The target was a DUF2642 domain-containing protein from Bacillales.

Target sequence: MNQQSEFKAINDIREEAIVTHFRKNKDKKVFILTESFPFMFIGKIKEVLDDTAVLDVQTTSVPALEGKEWILHIDAIEVFYIETGIGPKIPDLKD

Starting binder sequence: SKEKIILRLIKWLLQILEFLKEIAKRESEAEDKESEMENIEFFLEKIKDILQRLFKRVKPDDKEVKELRKEIEEVIKEIEELIEKQ

Backbone model:
Amino acid sequence: MNQQSEFKAINDIREEAIVTHFRKNKDKKVFILTESFPFMFIGKIKEVLDDTAVLDVQTTSVPALEGKEWILHIDAIEVFYIETGIGPKIPDLKD
Amino acid sequence: SKEKIILRLIKWLLQILEFLKEIAKRESEAEDKESEMENIEFFLEKIKDILQRLFKRVKPDDKEVKELRKEIEEVIKEIEELIEKQ
């Protein structure tokens, strides 16, 4: 059953691409969705270690974490959008 | 309460959907758009999955919940139409 092996190889390639993207964009604003609580983060990319990203959190569903550093496993990232200055700016979320 | 936090998340994700719609509009007008539309579609599907789970945790008869669901469905439809224009 080679299809399961290809899916895992594709996942490995995607993770490496995320790490590379984040390293290129240190100190830039990012929006992140995770599969599990707290589900979303907006913050700045401060550091990327092998399989983790350190964010300076601006907005998340847990207000006590705003203004703090949060360590996020790259595997937990479902989707991200990095504010590079070329595309639209990540919105300031309003209650 | 947990319902207030979840409702806040739903409202924020609606704002993120409006943002995704703006990205999709920009890419629908670009010359080299195919790979970005795949990323937009993937982004949309993940938001839909999270929203589906969040809506299970709020009161479905709540007027605000009903209005949010309607607004979210409309924005999702608009994004899907932009993707389909490929």

All structures and binding outcomes described here were computed, and none was measured.

## Trial 1: Leu54→Tyr

Leu54→Tyr left the binder's predicted hold on the target looser than that of the parent sequence, the best design so far. At this site in binder helix 2, both leucine and tyrosine lay against target Phe39. However, binder Ile50 lost contact with Phe39, and binder Arg53 lost its hydrogen bond to the backbone of target Glu35, suggesting that the larger ring disturbed its neighbours. Leucine was retained.

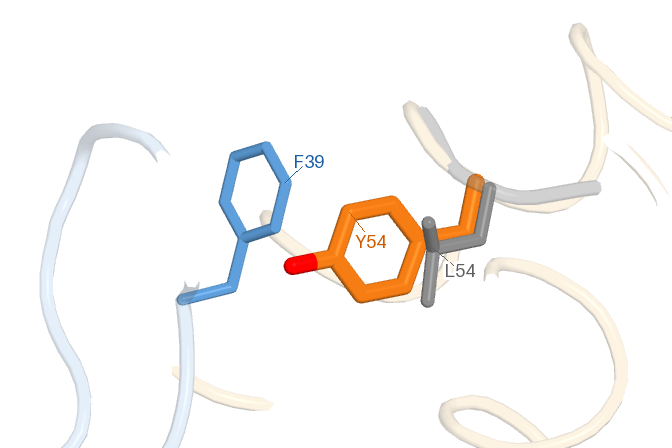
Binder Leu54→Tyr beside target Phe39, with the old side chain in gray, the new one in orange and target residues in blue. Only one of the repeated predictions is pictured each time, with dashes for its possible hydrogen bonds; the text goes by what most predictions agree on, which may be fewer bonds.

## Trial 2: Trp12→Tyr

Trp12→Tyr, in helix 1, was expected to strengthen the complex and was carried forward. Tryptophan had contacted target Met40, Thr59, Thr60 and Leu93 and hydrogen-bonded to Asp95. Tyrosine gave up Thr60 and that bond but settled against target Lys94 and Asp95, while binder Arg8 reached target Pro63. The smaller aromatic ring may have fitted better beside the target's C-terminal loop.

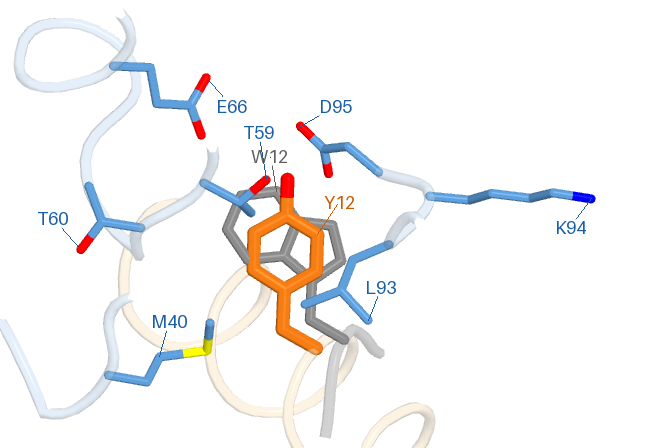
Binder Trp12→Tyr among target Met40, Thr59, Thr60, Leu93, Lys94 and Asp95.

## Trial 3: Gln15→His and Glu36→Ile

When Gln15→His with Glu36→Ile was compared with the parent sequence, predicted binding heavily favored the parent. Gln15, in helix 1, had touched target Leu93 and Lys94 and hydrogen-bonded to the Lys94 backbone, whereas Glu36, in helix 2, had no lasting partner. The variant could not be placed reliably on the target, so its contacts offered no explanation.

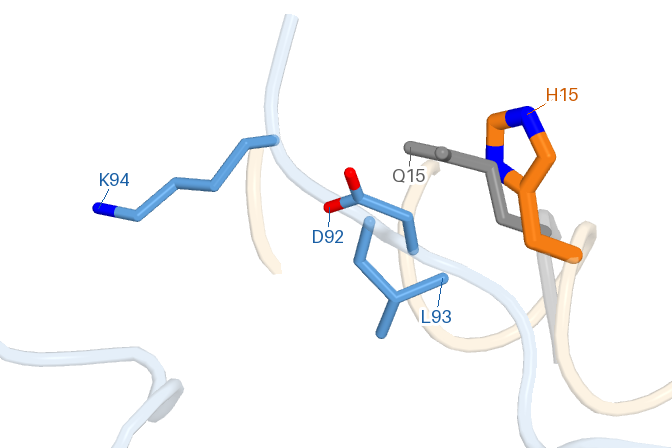
Binder Gln15→His near target Asp92, Leu93 and Lys94.

## Trial 4: Phe19→Leu

The Phe19→Leu variant's predicted affinity sank far below that of the parent sequence. Phe19, in helix 1, had rested against target Tyr81 and the loop from Pro88 to Pro91. Leucine kept these partners except Lys89, and binder Tyr12 exchanged packing for a hydrogen bond at target Asp95. The changes were modest for so large a penalty, but a broad, flat ring plausibly covered the proline-containing surface better.

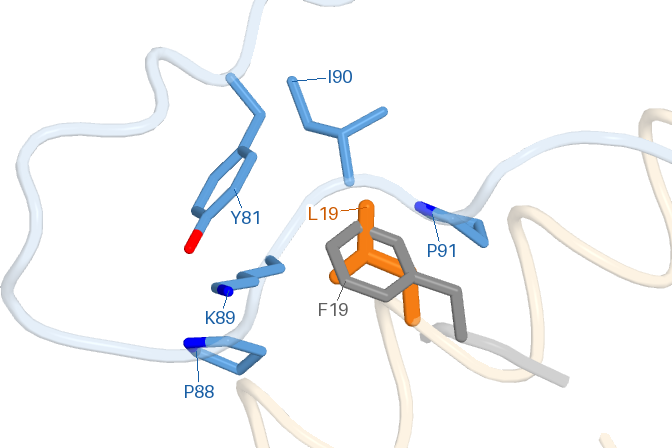
Binder Phe19→Leu against target Tyr81 and Pro88 to Pro91.

## Trial 5: Glu22→Tyr and Glu36→Ala

Here Glu22→Tyr and Glu36→Ala were examined, and modelled binding was essentially unaffected. In helix 1, Tyr22 leaned on target Pro88, which glutamate had only grazed, while position 36 remained uninvolved. Losses elsewhere may have offset this gain: binder Tyr12 no longer lay against target Lys94 and Asp95, nor binder Ile23 against target Tyr81. Neither substitution was kept.

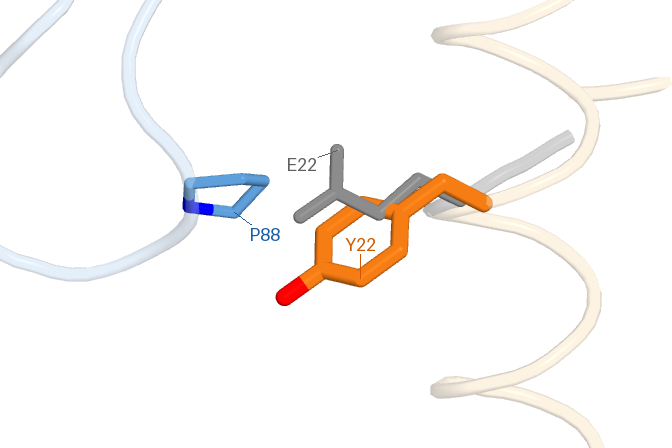
Binder Glu22→Tyr beside target Pro88.

## Trial 6: Ile47→Tyr

Ile47→Tyr greatly weakened predicted binding and was discarded. Isoleucine, in helix 2, had only brushed target Leu33. Tyrosine reached both Phe31 and Leu33 on that strand, but binder Phe43 lost its own contact with Leu33. The bulky, polar-tipped ring may have crowded this hydrophobic patch.

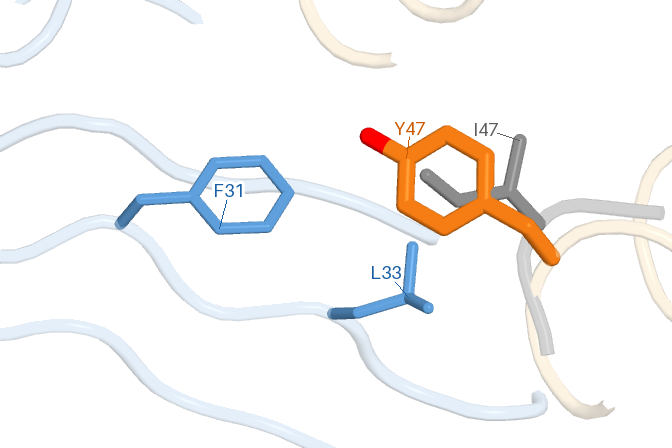
Binder Ile47→Tyr facing target Phe31 and Leu33.

## Trial 7: Lys2→Met and Ile50→Arg

Lys2→Met with Ile50→Arg left the computed hold on the target much tighter, and both entered the parent sequence. Position 2, in helix 1, had no persistent target contact before or after. In helix 2, Arg50 preserved isoleucine's contacts with target Leu33 and Phe39, adding hydrogen bonds to the Thr34 and Phe39 backbones and a salt bridge with Glu78. Arginine suits such a mixed site because its aliphatic stem ends in a charged hydrogen-bond donor.

Binder Lys46 lost its salt bridge to target Glu78, and binder Arg53 its bond to target Glu35. Meanwhile, binder Ile5 and Arg8 gained target Val62 and Ser61, respectively, and binder Ile47 replaced Phe43 against target Leu33. Arg50 offered a plausible explanation for the gain, although it was not tested alone.

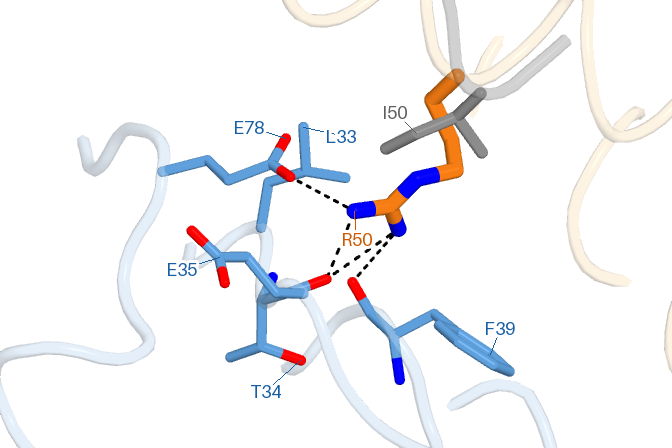
Binder Ile50→Arg among target Leu33, Thr34, Glu35, Phe39 and Glu78.

## Trial 8: Phe42→Met

Phe42→Met was expected to weaken the complex and was not adopted. The helix 2 phenylalanine had lain against target Val79, whereas methionine found no consistent partner, and binder Arg50 lost its packing against target Phe39. A flexible chain was apparently a poor replacement for the rigid ring.

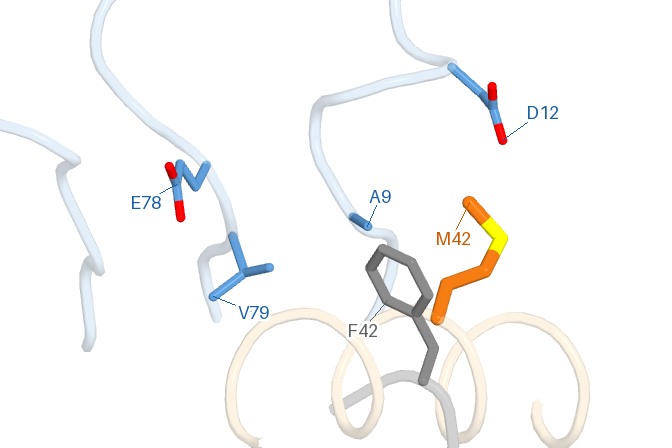
Binder Phe42→Met near target Ala9, Asp12, Glu78 and Val79.

## Trial 9: Lys46→Val

Between Lys46→Val and the parent sequence, the advantage in predicted binding went to the parent. Lysine, in helix 2, had touched target Val79. Valine touched Glu78 as well, but binder Ile47 and Arg50 both lost target Leu33. Those losses, the removal of a positive charge near an acidic residue, or valine's lower helix propensity could each have contributed.

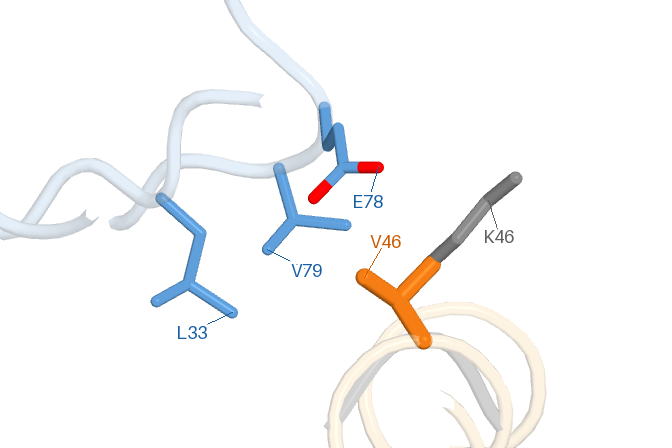
Binder Lys46→Val near target Leu33, Glu78 and Val79.

## Trial 10: Gln15→Thr and Arg26→Leu

With Gln15→Thr and Arg26→Leu, both in helix 1, computed affinity fell far below that of the parent sequence. Leu26 met target Pro88 as arginine had. Thr15 kept target Leu93 and gained Pro91 but lost Lys94, including the backbone hydrogen bond, perhaps because it was too short. Binder Ile5, Arg8 and Ile47 also lost contacts, and the effects of the two substitutions could not be separated.

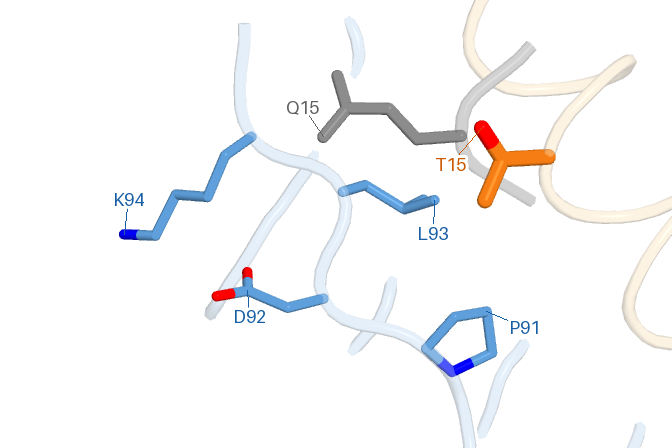
Binder Gln15→Thr beside target Pro91 to Lys94.

## Trial 11: Leu20→Ile and Arg26→Phe

This trial examined Leu20→Ile with Arg26→Phe, both in helix 1. Predicted binding was enhanced, and the pair was carried forward. Neither residue at position 20 engaged the target consistently. Where arginine had met only target Pro88, Phe26 spread across Ile86, Gly87 and Pro88, and binder Phe43 gained target Tyr81. Fuller coverage of the loop by an aromatic face may have helped, though an indirect contribution from Ile20 remained possible.

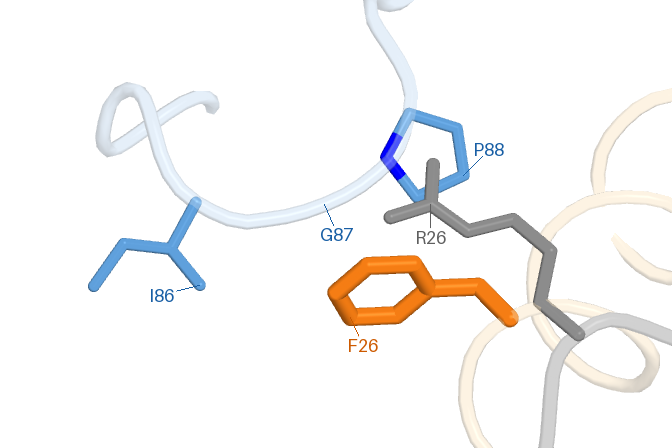
Binder Arg26→Phe against target Ile86, Gly87 and Pro88.

## Trial 12: Arg8→Ala

Arg8→Ala sharply weakened modelled binding, so arginine stayed. From helix 1, it had formed salt bridges with target Glu66 and Asp95, hydrogen-bonded to the Thr60 backbone and touched Ser61 and Pro63. Alanine's methyl group preserved none of this, and binder Ile5, Leu9 and Tyr12 also lost contacts. The long, cationic side chain appeared to anchor this end of the helix.

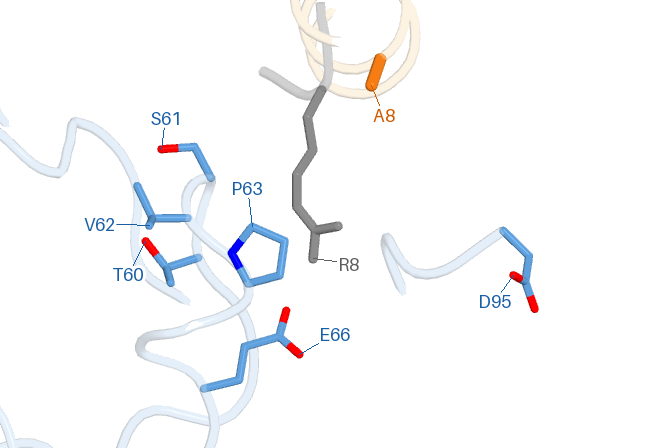
Binder Arg8→Ala among target Thr60 to Pro63, Glu66 and Asp95.

## Trial 13: Gln15→Glu and Phe19→Val

Gln15→Glu with Phe19→Val left the predicted hold far looser than that of the parent sequence. Glu15 touched only target Pro91, losing Leu93 and the Lys94 backbone bond; unlike glutamine, a charged glutamate side chain cannot donate a hydrogen bond. The small Val19 retained target Pro88 and Pro91 but lost Tyr81, Lys89 and Ile90. Binder Arg8, Tyr12 and Ile16 also shed contacts, suggesting a poorer fit along the target's C-terminal loop.

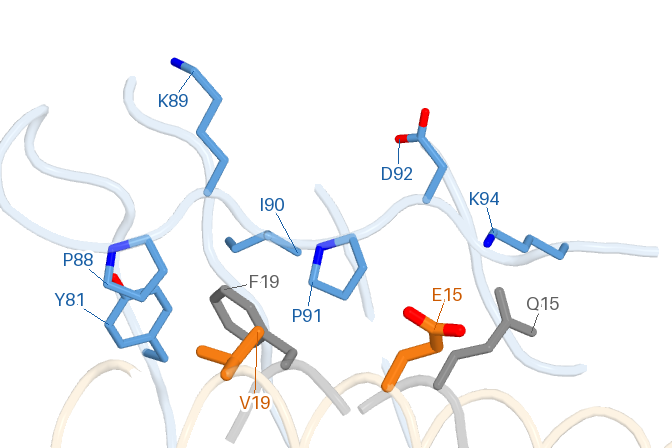
Binder Gln15→Glu and Phe19→Val beside target Tyr81, Pro88 to Asp92 and Lys94.

## Trial 14: Leu9→Tyr and Phe19→Tyr

Leu9→Tyr with Phe19→Tyr was expected to weaken the complex severely, and neither was kept. In helix 1, Tyr9 retained leucine's target partners, Phe39, Met40 and Ser61, while Tyr19 retained phenylalanine's and added a hydrogen bond to the target Pro88 backbone. Although binder Tyr12 and Lys46 gained contacts, binder Ile5 lost target Val62, and binder Ile47 lost target Phe31 and Leu33. Added bulk or buried hydroxyl groups may have been costly, but the contacts did not fully explain the decline.

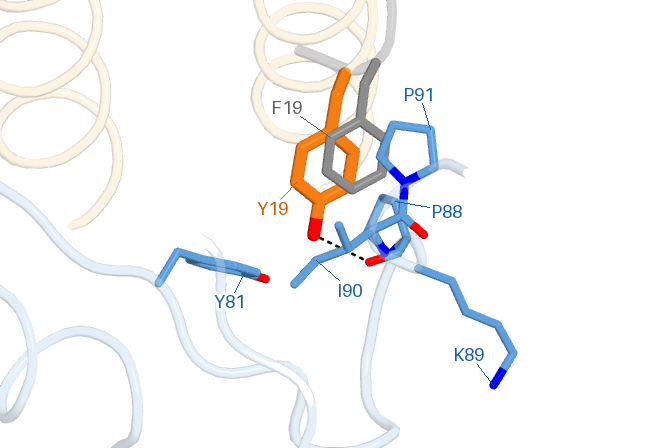
Binder Phe19→Tyr against target Tyr81 and Pro88 to Pro91.

## Trial 15: Phe19→Gln and Arg50→Trp

Against Phe19→Gln with Arg50→Trp, the parent sequence held a large advantage in computed binding. The substitutions removed the aromatic ring facing target Tyr81 and the adjoining loop, along with the positive charge paired with target Glu78. Either loss could have mattered, but no dependable bound arrangement emerged from which to read new contacts.

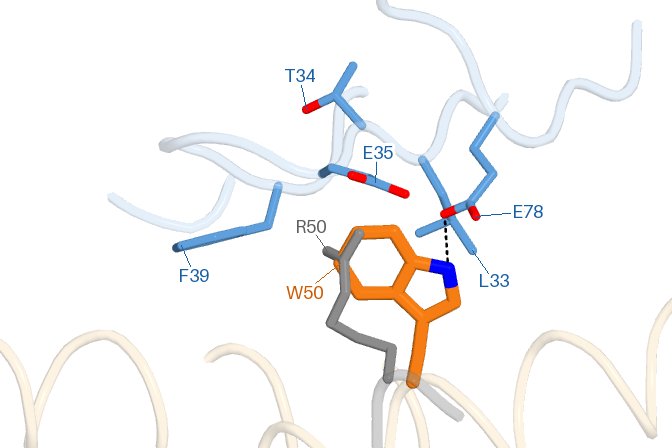
Binder Arg50→Trp near target Leu33, Thr34, Glu35, Phe39 and Glu78.

## Trial 16: Arg8→Gln and Gln15→Leu

The predicted affinity of the variant carrying Arg8→Gln and Gln15→Leu dropped far below that of the parent sequence. Neutral Gln8 lost the salt bridges to target Glu66 and Asp95 and, like alanine, found no stable partner, suggesting that polarity alone was insufficient there. Leu15 kept target Leu93 but lost Lys94, having no side-chain amide to bond with its backbone. Both changes may have contributed.

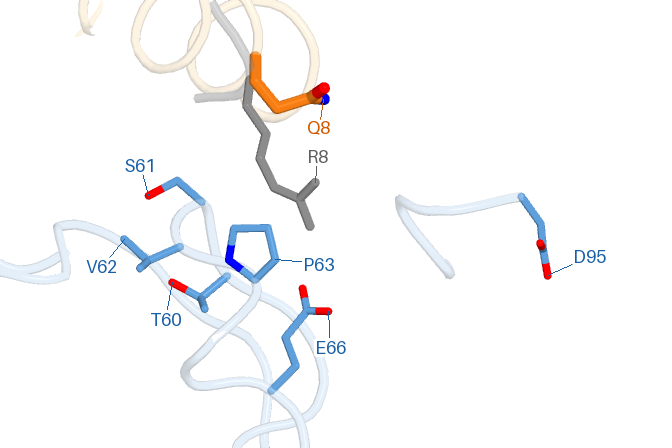
Binder Arg8→Gln among target Thr60 to Pro63, Glu66 and Asp95.

## Trial 17: Phe43→Tyr

Phe43→Tyr greatly weakened computed binding and was discarded. Phe43, in helix 2, had nestled among target Phe31, Val79 and Tyr81. Tyrosine kept Val79 and hydrogen-bonded to the backbone of target Phe80, but left Phe31 and Tyr81. Binder Ile47 also lost target Phe31 and Leu33, and binder Arg50 its bond to target Phe39. Satisfying the hydroxyl group may have drawn the ring out of its hydrophobic site.

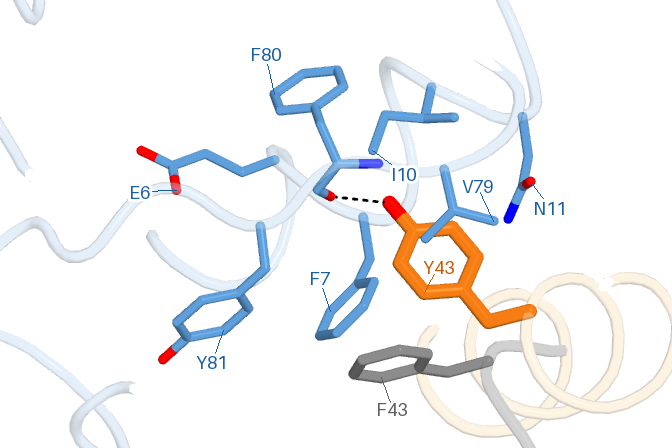
Binder Phe43→Tyr near target Phe7, Ile10, Val79, Phe80 and Tyr81.

## Trial 18: Ile5→Glu and Ile47→Leu

Here Ile5→Glu and Ile47→Leu were examined together. Predicted binding was diminished, and the parent sequence stood. In helix 1, glutamate gave up isoleucine's contacts with target Ser61 and Val62. In helix 2, Leu47 kept target Leu33 but lost Phe31, while binder Phe43 lost target Tyr81. The new charge, the altered branching or both could have been responsible.

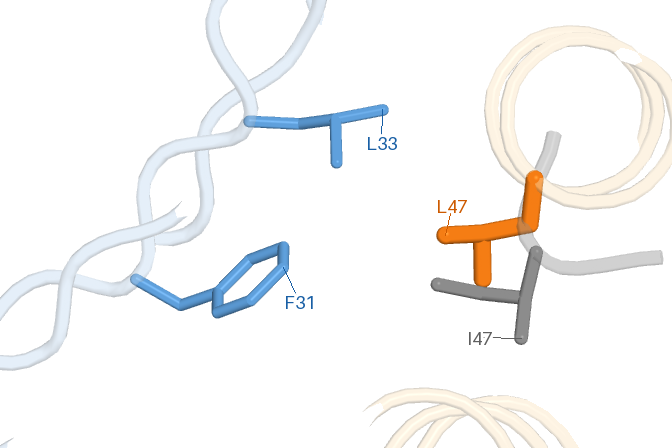
Binder Ile47→Leu facing target Phe31 and Leu33.

## Trial 19: Ile23→Leu

Ile23→Leu left the modelled hold on the target about as it was and was not adopted. Both isomers contacted target Tyr81 and Pro88 from helix 1, suggesting that this site tolerated either branching pattern.

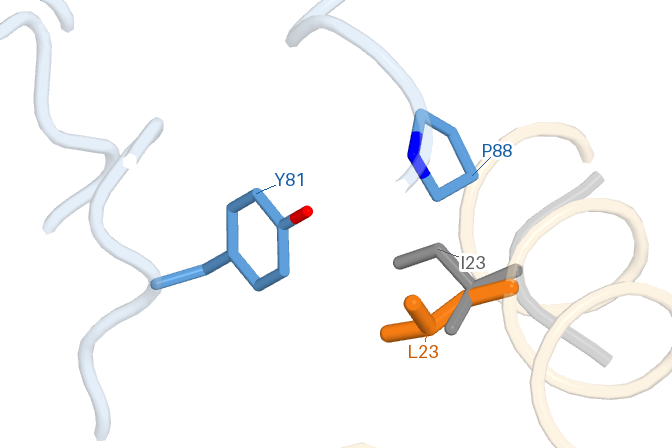
Binder Ile23→Leu beside target Tyr81 and Pro88.

## The resulting design

The best design came from trial 11 and carried Lys2→Met, Trp12→Tyr, Leu20→Ile, Arg26→Phe and Ile50→Arg. It was predicted to bind far better than the starting design, and its interface was modelled with confidence.

Final binder sequence: SMEKIILRLIKYLLQILEFIKEIAKFESEAEDKESEMENIEFFLEKIKDRLQRLFKRVKPDDKEVKELRKEIEEVIKEIEELIEKQ

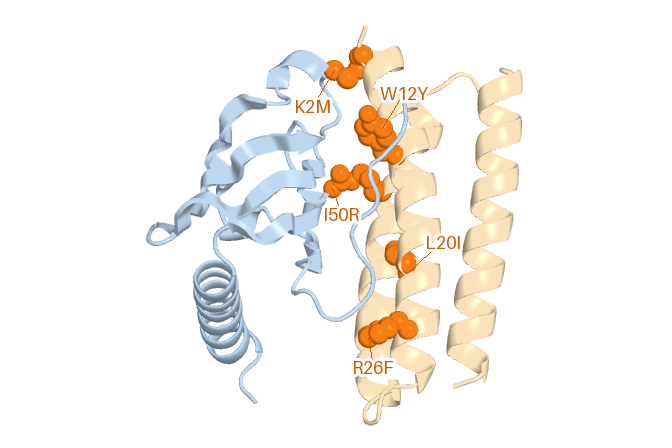
The whole final complex, with the target in pale blue, the binder in pale orange and the side chains that differ from the start as orange spheres.

Along binder helix 1, the predictions favored arginine at position 8 to pair with target Glu66 and Asp95, tyrosine over tryptophan at 12, and phenylalanine at 19 against the target's C-terminal loop. Hydrogen-bonding glutamine at 15, an aromatic ring at 26 and aliphatic residues at 5 and 9 were also favored, although only on the evidence of paired substitutions. Position 23 accepted isoleucine or leucine.

Along binder helix 2, they favored phenylalanine at 42 and 43 and isoleucine at 47, near the target's hydrophobic strand residues, with lysine at 46. The best designs also had arginine at 50, reaching both target Glu78 and nearby backbone groups. The predictions argued against trimming the side chains at 8 and 19, and against tyrosine at 43, 47 or 54, where accommodating the larger side chain cost neighbouring residues their contacts.